Q: The target is a DUF3489 domain-containing protein from Rhodobacterales: MTQSSKPKTKKAQLIQMLNRKAGADVATISEKLGWQSHTTRAALTGLRKAGFEISAEKQGQGDPLSYRITAQPADAA

The starting antibody Fv, numbered sequentially along each chain, is: VH: QVQLVQSGAEVKKPGASVKVSCKAFGYTFTGFALHWVRQAPGQGLEWVGWISPRQGESNYAQKFQGRVTMTRDTSISTAYMELSRLRSDDTAVYYCARISFEALAMDIWGQGTMVTVSS VL: DIQMTQSPSSVSASVGDRVTIACRASESVVEDVNWYQQRPGKAPQLLIYAASRLQSGVPSRFSGSGSGTDFTLTINSLQPEDFATYYCQQDLFDPDTFGGGTKLEIK

Predicted complex (target, then binder):
């Protein structure tokens, strides 16, 4: 009966997190999405394979890498 | 219309190399990842690897590492897959496929290139 | 590598039938499963992505479900053009891997 929208996929939630100005580290992504760390790393690689450009930067010594989308696929003409 | 057009069929001897081309039409070539998938006669689909046309970065399935090279020429919107030291079990149809933005899956496929390796 | 175990390997059915095809991943792939249709002599075509999302232009008689390790493709009210081979694919882990395929034949 009801329709229109399903919950966002985990991949869509990941994209949202990586579009934030601060980005996100693996531990934060894993906790939010209920993933193991290796799943999170696989998903980041999967987005690169889908055409996203993702930066990984430390904010300081001892900080984990924070990931952020810097470019995404263009729509087809 | 959006499409991928691949080079024609190839017949090769064991030990040779083959280079298959995949030319993009109707969309911005550098905006979408390209994957290569092969299918031996009567068999299923096997992923070979992918390339970023924008950056030229590529990665391959481990079984092809050292024998496959993926490149592209952005000035002619064309990707290439070269497979060396061919064996008879490399006989397959080789497809290129684009990853769609919305699906994040292979939405546009080339027509396939038959590569036959025989003595 | 993630193994995608697809069953059955073939099924014989009639126009109008309902068919369900199963795909099991060797470990959780979350919802990163796509389904493709391949007609003889043709390239595969995307049907379902993200386990359950229908690709644009695909008839609504196709549906997908599942998450984690167990996934299904359902075809309601088979049409003559649906007789083809169907493949599941996981694209979370490198390398991408496909199921062995299910050949759907006319009875």
């Amino acid at each position: 009966m009801t329709q229109s929208s399903k919950p966002k996929t985990k991949k869509a939630q990941l994209i949202q997190m990586l579009n934030r100005k601060a980005g996100a580290d693996v531990a934060t992504i894993s906790e939010k999405l209920g993933w193991q760390s290796h799943t999170t790393r696989a998903a980041l690689t999967g987005l690169r394979k889908a055409g996203f450009e993702i930066s990984a930067e430390k904010q300081g010594q001892g900080d984990p890498l924070s990931y952020r989308i810097t470019a995404q696929p263009a729509d087809a003409a | 219309q959006v499409q991928l057009v691949q080079s024609g069929a190839e017949v090769k001897k064991p030990g040779a190399s083959v280079k298959v081309s995949c030319k993009a039409f109707g969309y911005t070539f550098t905006g979408f990842a390209l994957h290569w998938v092969r299918q031996a006669p009567g068999q299923g689909l096997e992923w070979v690897g992918w390339i970023s046309p924008r950056q030229g970065e590529s990665n391959y399935a481990q079984k092809f590492q050292g024998r496959v090279t993926m490149t592209r020429d952005t000035s002619i919107s064309t990707a290439y897959m070269e497979l060396s030291r061919l064996r008879s079990d490399d006989t397959a149809v080789y497809y290129c496929a684009r990853i769609s933005f919305e699906a994040l899956a292979m939405d546009i496929w080339g027509q396939g290139t038959m590569v036959t390796v025989s003595s | 590598d993630i193994q995608m175990t697809q069953s059955p390997s073939s099924v014989s059915a009639s126009v109008g039938d309902r068919v369900t095809i199963a795909c099991r991943a060797s470990e959780s792939v979350v919802e990163d499963v796509n389904w493709y249709q391949q007609r003889p002599g043709k390239a595969p075509q995307l049907l379902i992505y993200a386990a359950s999302r229908l690709q644009s232009g695909v008839p609504s008689r196709f549906s997908g479900s599942g998450s984690g390790t167990d996934f299904t493709l359902t075809i309601n009210s088979l049409q003559p053009e649906d007789f083809a081979t169907y493949y599941c694919q996981q694209d979370l882990f490198d390398p991408d891997t496909f199921g062995g395929g299910t050949k759907l034949e006319i009875k």

A: All structures and effects here are computed predictions, without experimental confirmation.

Q: With H: and L: marking the binder's heavy and light chains, and target residues unprefixed, does H:Phe101Trp weaken or strengthen the predicted grip?

A: It weakens it. In CDR-H3, H:Phe101 rests against the target's loop residues Phe52, Gln72 and Pro73. The variant has no reliable pose, so it is only an inference that the indole is too broad. The start remains the incumbent, the best design so far and the base for the next variant.

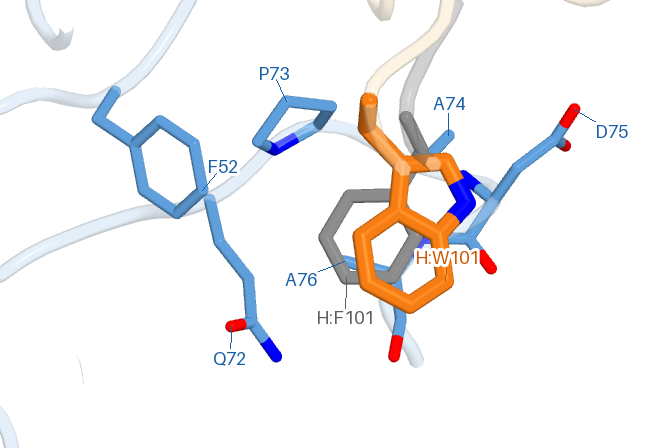
H:Phe101Trp near target Phe52, Gln72 and Pro73, with the old side chain gray, the new one orange and target residues blue. In every panel, a dashed line is a polar contact in that particular model; the text counts only contacts that most of the models share.

Q: Gain, loss or no change from H:Arg54Glu with H:Leu104Lys?

A: A predicted loss. H:Arg54 in CDR-H2 forms a salt bridge with Glu53, while H:Leu104 in CDR-H3 lies against Lys11, Ala50 and Phe52. The new contacts are uncertain, but either mutation could bring like charges together, at Glu53 or Lys11.

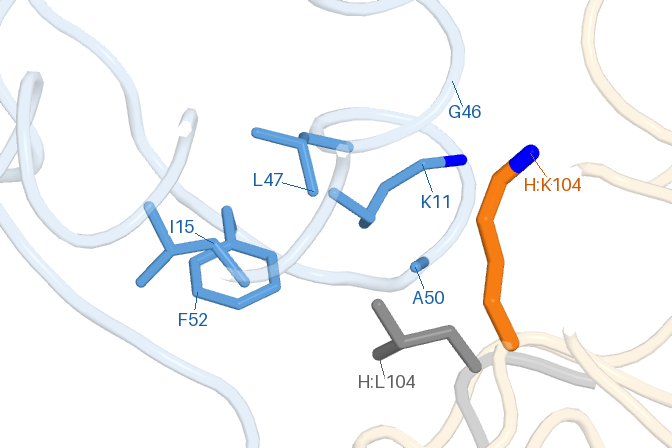
H:Leu104Lys near target Lys11, Ala50 and Phe52.

Q: Is H:Phe101Met with L:Leu92Ile expected to bind less or more avidly than the incumbent?

A: About equally, so neither is kept. Methionine retains Phe52 and Pro73 but drops Gln72. In CDR-L3, isoleucine keeps only the second of leucine's helix contacts, Ala42 and Ala43. Both replacements are hydrophobic and seem to preserve enough packing.

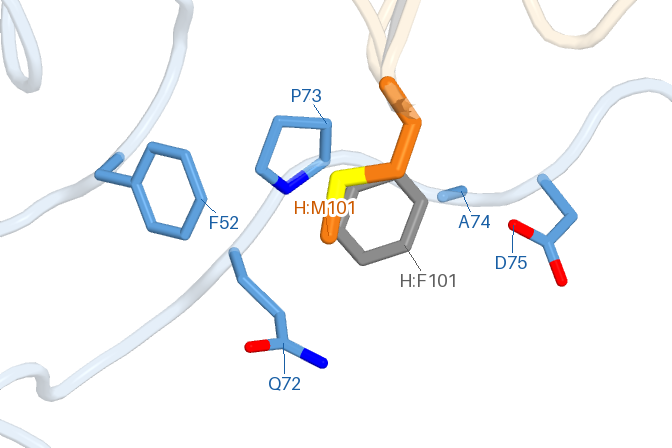
H:Phe101Met near target Phe52, Gln72 and Pro73.

Q: Tell me whether L:Leu92Phe with L:Asp94Gly affects binding.

A: It seems to: predicted binding weakens, and the binder cannot be placed reliably. Glycine removes the CDR-L3 carboxylate that pairs with Lys49, and phenylalanine may crowd Ala42 and Ala43. Either could be responsible.

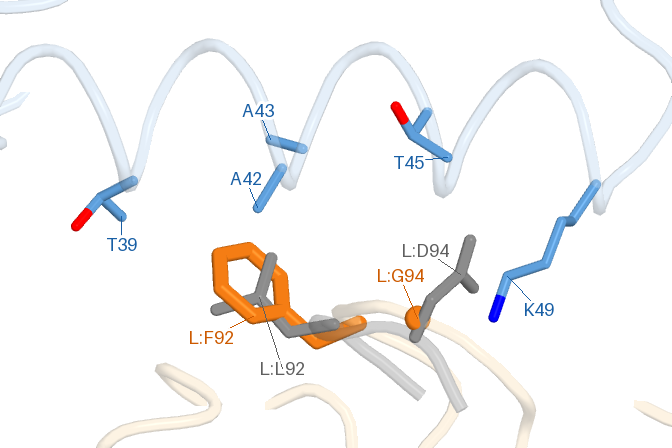
L:Leu92Phe and L:Asp94Gly near target Ala42, Ala43 and Lys49.

Q: Does L:Asp91Asn compromise binding relative to the incumbent?

A: No, it's a predicted improvement and is carried forward. This CDR-L3 residue gives up a salt bridge and now only grazes Lys11, while H:Phe101 gains contact with Asp75. Since L:Asp32 already pairs with Lys11, a second carboxylate may cost more to bury than it repays.

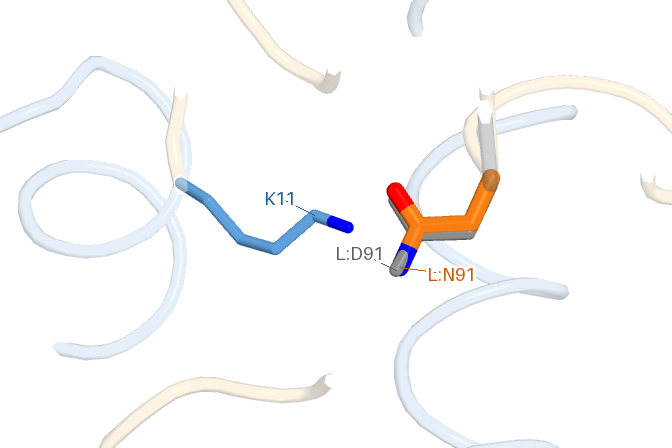
L:Asp91Asn near target Lys11.

Q: Does binding survive L:Glu31Ala intact?

A: No, it is predicted to weaken sharply. In CDR-L1, L:Glu31 lies along Thr9 and Lys10 and hydrogen-bonds to the Lys10 backbone, where a loop enters a helix. The variant's pose is unresolved, but a methyl side chain cannot make that bond, which probably matters.

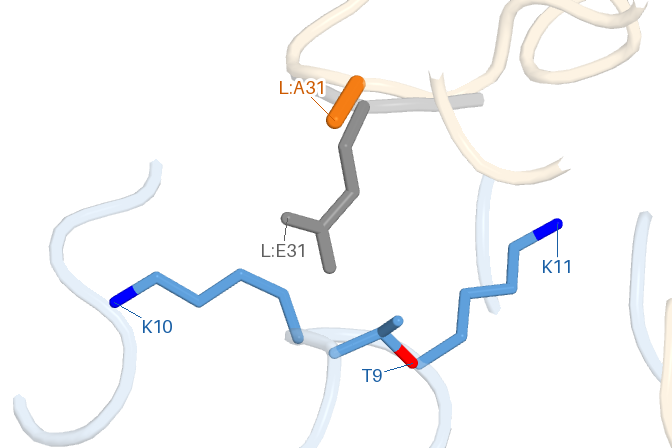
L:Glu31Ala near target Thr9, Lys10 and Lys11.

Q: Does H:Ala33Lys with L:Leu54Ala weaken or strengthen the grip?

A: It greatly weakens the modelled grip, leaving no dependable pose. H:Ala33 in CDR-H1 sits against Ala50, where a long, charged lysine may not fit. L:Leu54 in CDR-L2 has no steady target contact but could support its own loop, so the blame cannot be assigned.

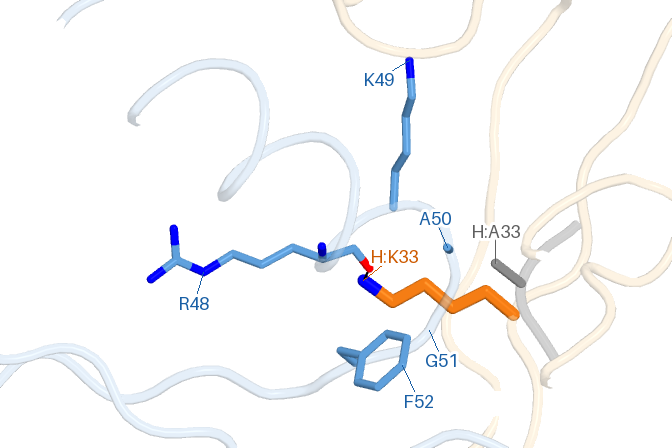
H:Ala33Lys near target Lys49, Ala50 and Gly51.

Q: Gain, loss or no change from H:Ala33Thr with L:Glu31Asp?

A: A large predicted loss, with the new contacts unknown. Branched threonine may crowd Ala50. Aspartate keeps glutamate's charge but is one carbon shorter, and may fall short of the Lys10 backbone. This variant does not separate the two.

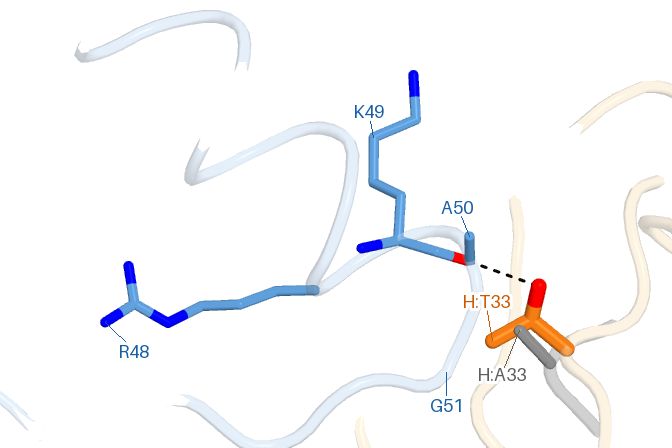
H:Ala33Thr near target Lys49, Ala50 and Gly51.

Q: Is H:Phe101Thr expected to bind less or more avidly than the incumbent?

A: About equally, so the incumbent stays. Its phenylalanine touches Pro73 and Asp75, and threonine touches both plus Ala76. An aromatic ring appears unnecessary against this terminal loop.

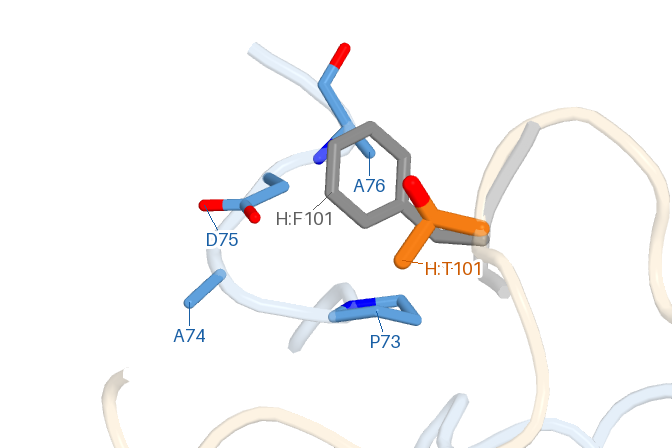
H:Phe101Thr near target Pro73, Asp75 and Ala76.

Q: Tell me whether H:Ser52Asn with H:Phe101Val affects binding.

A: It seems to: predicted binding improves, and both are kept. In CDR-H2, serine has no steady contact, whereas the longer asparagine just brushes Gly51 and Glu53. Valine keeps Pro73 but loses Asp75. These small shifts do not clearly explain the gain or show which mutation provides it.

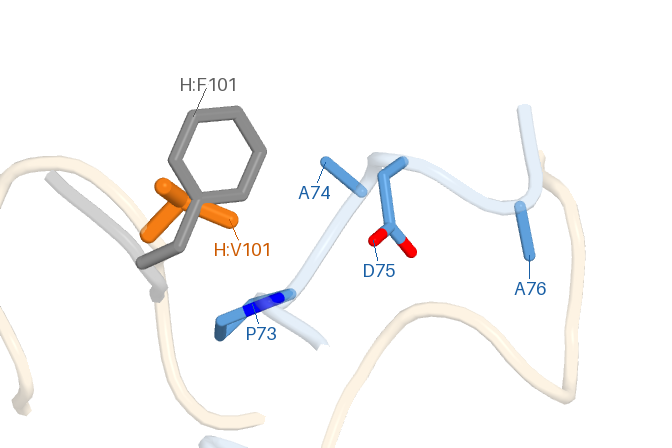
H:Phe101Val near target Pro73, Ala74 and Asp75.

Q: Does H:Gln55Asn compromise binding relative to the incumbent?

A: No, it's a computed improvement and becomes the incumbent. Glutamine at this CDR-H2 position hardly meets Glu53, on a target strand, whereas asparagine hydrogen-bonds to it. The shorter side chain presumably positions the same amide better.

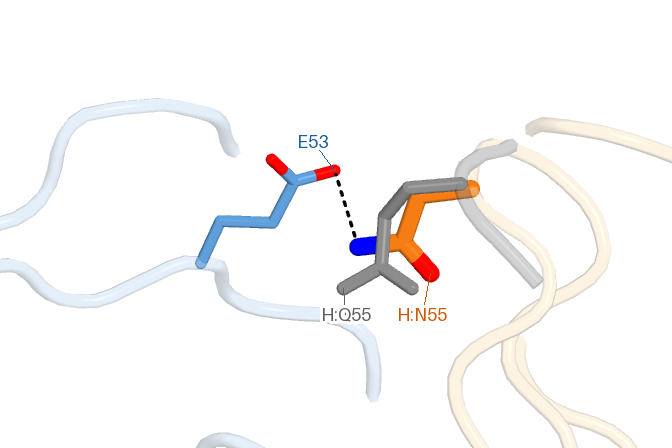
H:Gln55Asn near target Glu53.

Q: Does binding survive H:Trp50Glu with L:Arg53His intact?

A: No, predicted binding falls steeply. H:Trp50 in CDR-H2 covers Arg48 and Lys49, while glutamate touches only Lys49 and forms no salt bridge. In CDR-L2, histidine trades arginine's hydrogen bond to the Pro7 backbone for contact with Lys8 and Thr9. A new salt bridge from H:Glu102 to Lys8 apparently cannot compensate for the combined losses.

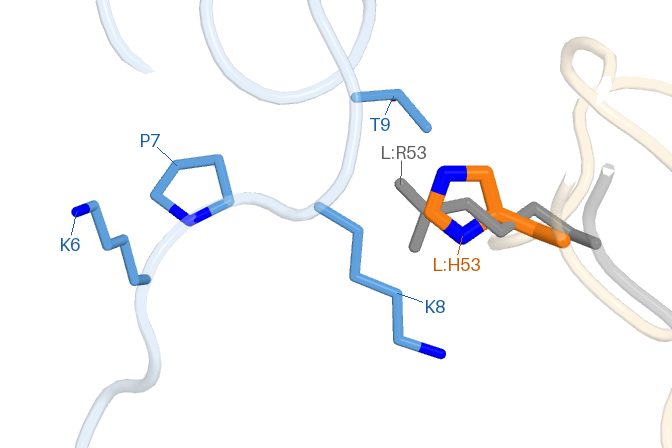
L:Arg53His near target Pro7, Lys8 and Thr9.

Q: Does H:Arg54Val with H:Val101Tyr weaken or strengthen the grip?

A: It weakens the predicted grip severely, and no trustworthy pose emerges. Valine cannot reproduce arginine's salt bridge to Glu53 or its hydrogen bond to the Gln72 backbone. Tyrosine may also be awkwardly large where H:Val101 meets Pro73, Asp75 and Ala76 in the incumbent.

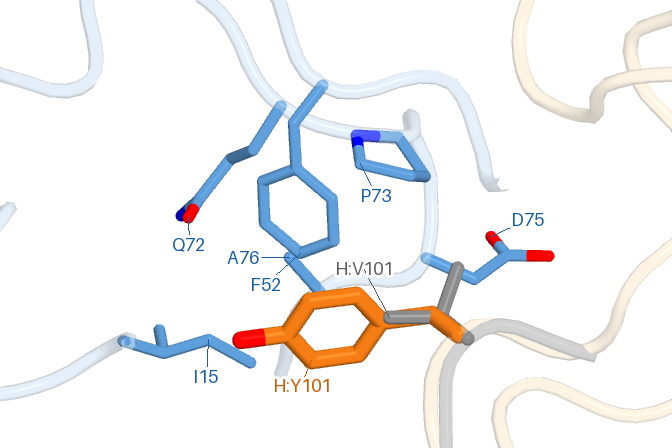
H:Val101Tyr near target Pro73, Asp75 and Ala76.

Q: Gain, loss or no change from H:Phe32Tyr with H:Val101Arg?

A: A predicted gain, and both carry forward. In CDR-H1, phenylalanine touches only Asp75, while tyrosine spans Pro73, Ala74 and Asp75. Arginine leaves Asp75 and Ala76, keeps Pro73, reaches Phe52 and hydrogen-bonds to Gln72. Its slender stem and polar tip may suit this mixed surface, though the credit belongs to the pair.

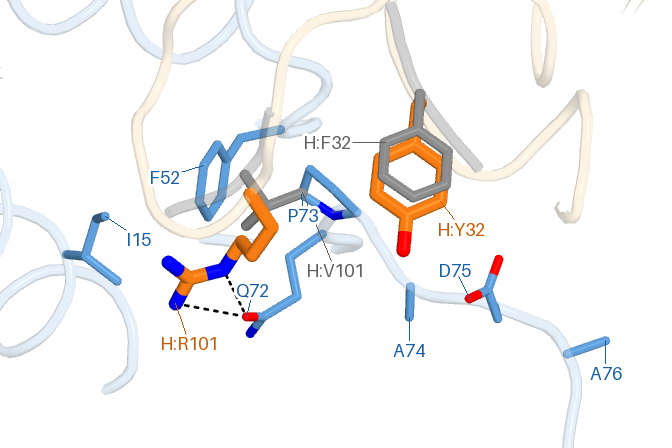
H:Val101Arg and H:Phe32Tyr near target Phe52, Gln72, Pro73, Ala74 and Asp75.

Q: Is H:Gly31Ile with L:Asp94Glu expected to bind less or more avidly than the incumbent?

A: Far less avidly. H:Gly31 in CDR-H1 makes a backbone-to-backbone hydrogen bond with Ala74. Isoleucine instead leans on Pro73, and H:Tyr32 loses Ala74 and Asp75. L:Glu94 preserves the packing and salt bridge with Lys49, so the contacts point toward CDR-H1, although neither mutation is tested alone.

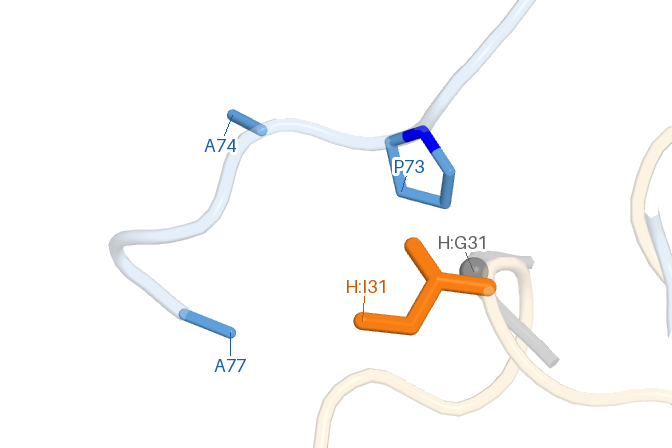
H:Gly31Ile near target Pro73, Ala74 and Ala77.

Q: Tell me whether L:Glu31Trp affects binding.

A: It seems to: modelled binding weakens greatly. Tryptophan still touches Lys10 but loses Thr9 and the backbone hydrogen bond. As with alanine, the likely problem is the missing carboxylate, which bulk does not replace.

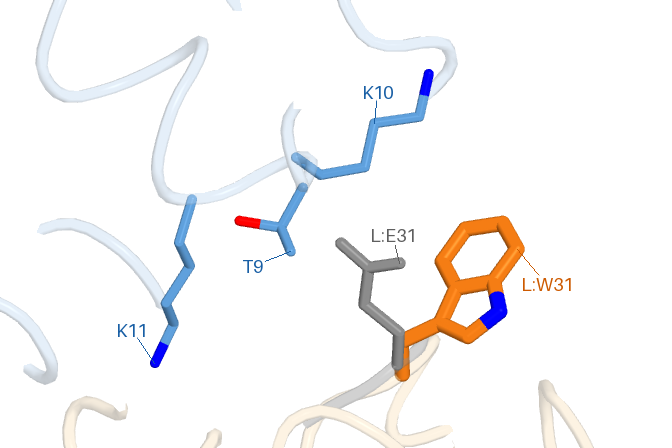
L:Glu31Trp near target Thr9, Lys10 and Lys11.

Q: Which design is best overall?

A: The incumbent carrying H:Phe32Tyr, H:Ser52Asn, H:Gln55Asn, H:Phe101Arg and L:Asp91Asn relative to the start. It is predicted to bind far better, with a confidently modelled interface.

Its sequence is: VH: QVQLVQSGAEVKKPGASVKVSCKAFGYTFTGYALHWVRQAPGQGLEWVGWINPRNGESNYAQKFQGRVTMTRDTSISTAYMELSRLRSDDTAVYYCARISREALAMDIWGQGTMVTVSS VL: DIQMTQSPSSVSASVGDRVTIACRASESVVEDVNWYQQRPGKAPQLLIYAASRLQSGVPSRFSGSGSGTDFTLTINSLQPEDFATYYCQQNLFDPDTFGGGTKLEIK

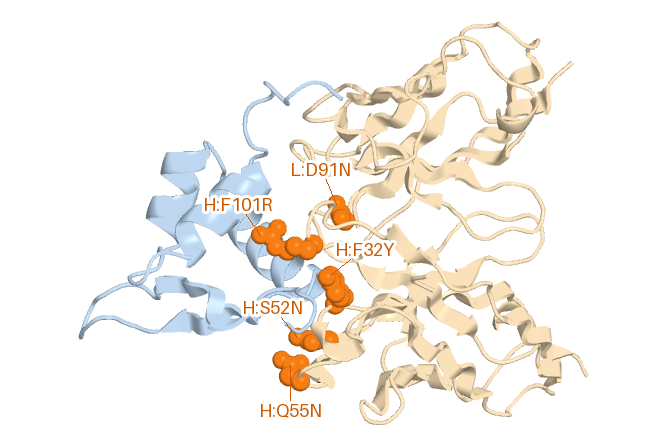
The final complex, with the target pale blue, the binder pale orange and side chains that differ from the start as orange spheres.

Q: What does this target want from a binder?

A: The predictions favor precisely placed acidic groups at its helical lysines: L:Glu31 at the Lys10 backbone, L:Asp32 at Lys11, and L:Asp94 and L:Asp96 at Lys49. More negative charge is not always better, since neutral L:Asn91 outranks aspartate.

At Glu53 they favor a salt bridge from H:Arg54, flanked by hydrogen bonds from the short amides of H:Asn52 and H:Asn55. The helical surface takes nonpolar packing, with aromatic H:Trp50 over Arg48 and Lys49, small H:Ala33 against Ala50, H:Leu104 along Lys11, and L:Leu92 on Ala42 and Ala43. Along the terminal loop, they favor H:Gly31 for its backbone bond, with H:Tyr32 and H:Arg101 together, although the latter position tolerates several side chains.

They argue most directly against replacing L:Glu31 or putting tryptophan at H:101. Paired mutations also caution against enlarging H:Gly31 or H:Ala33, removing the H:Trp50 ring, breaking the salt bridges to Glu53 and Lys49, or setting like charges face to face.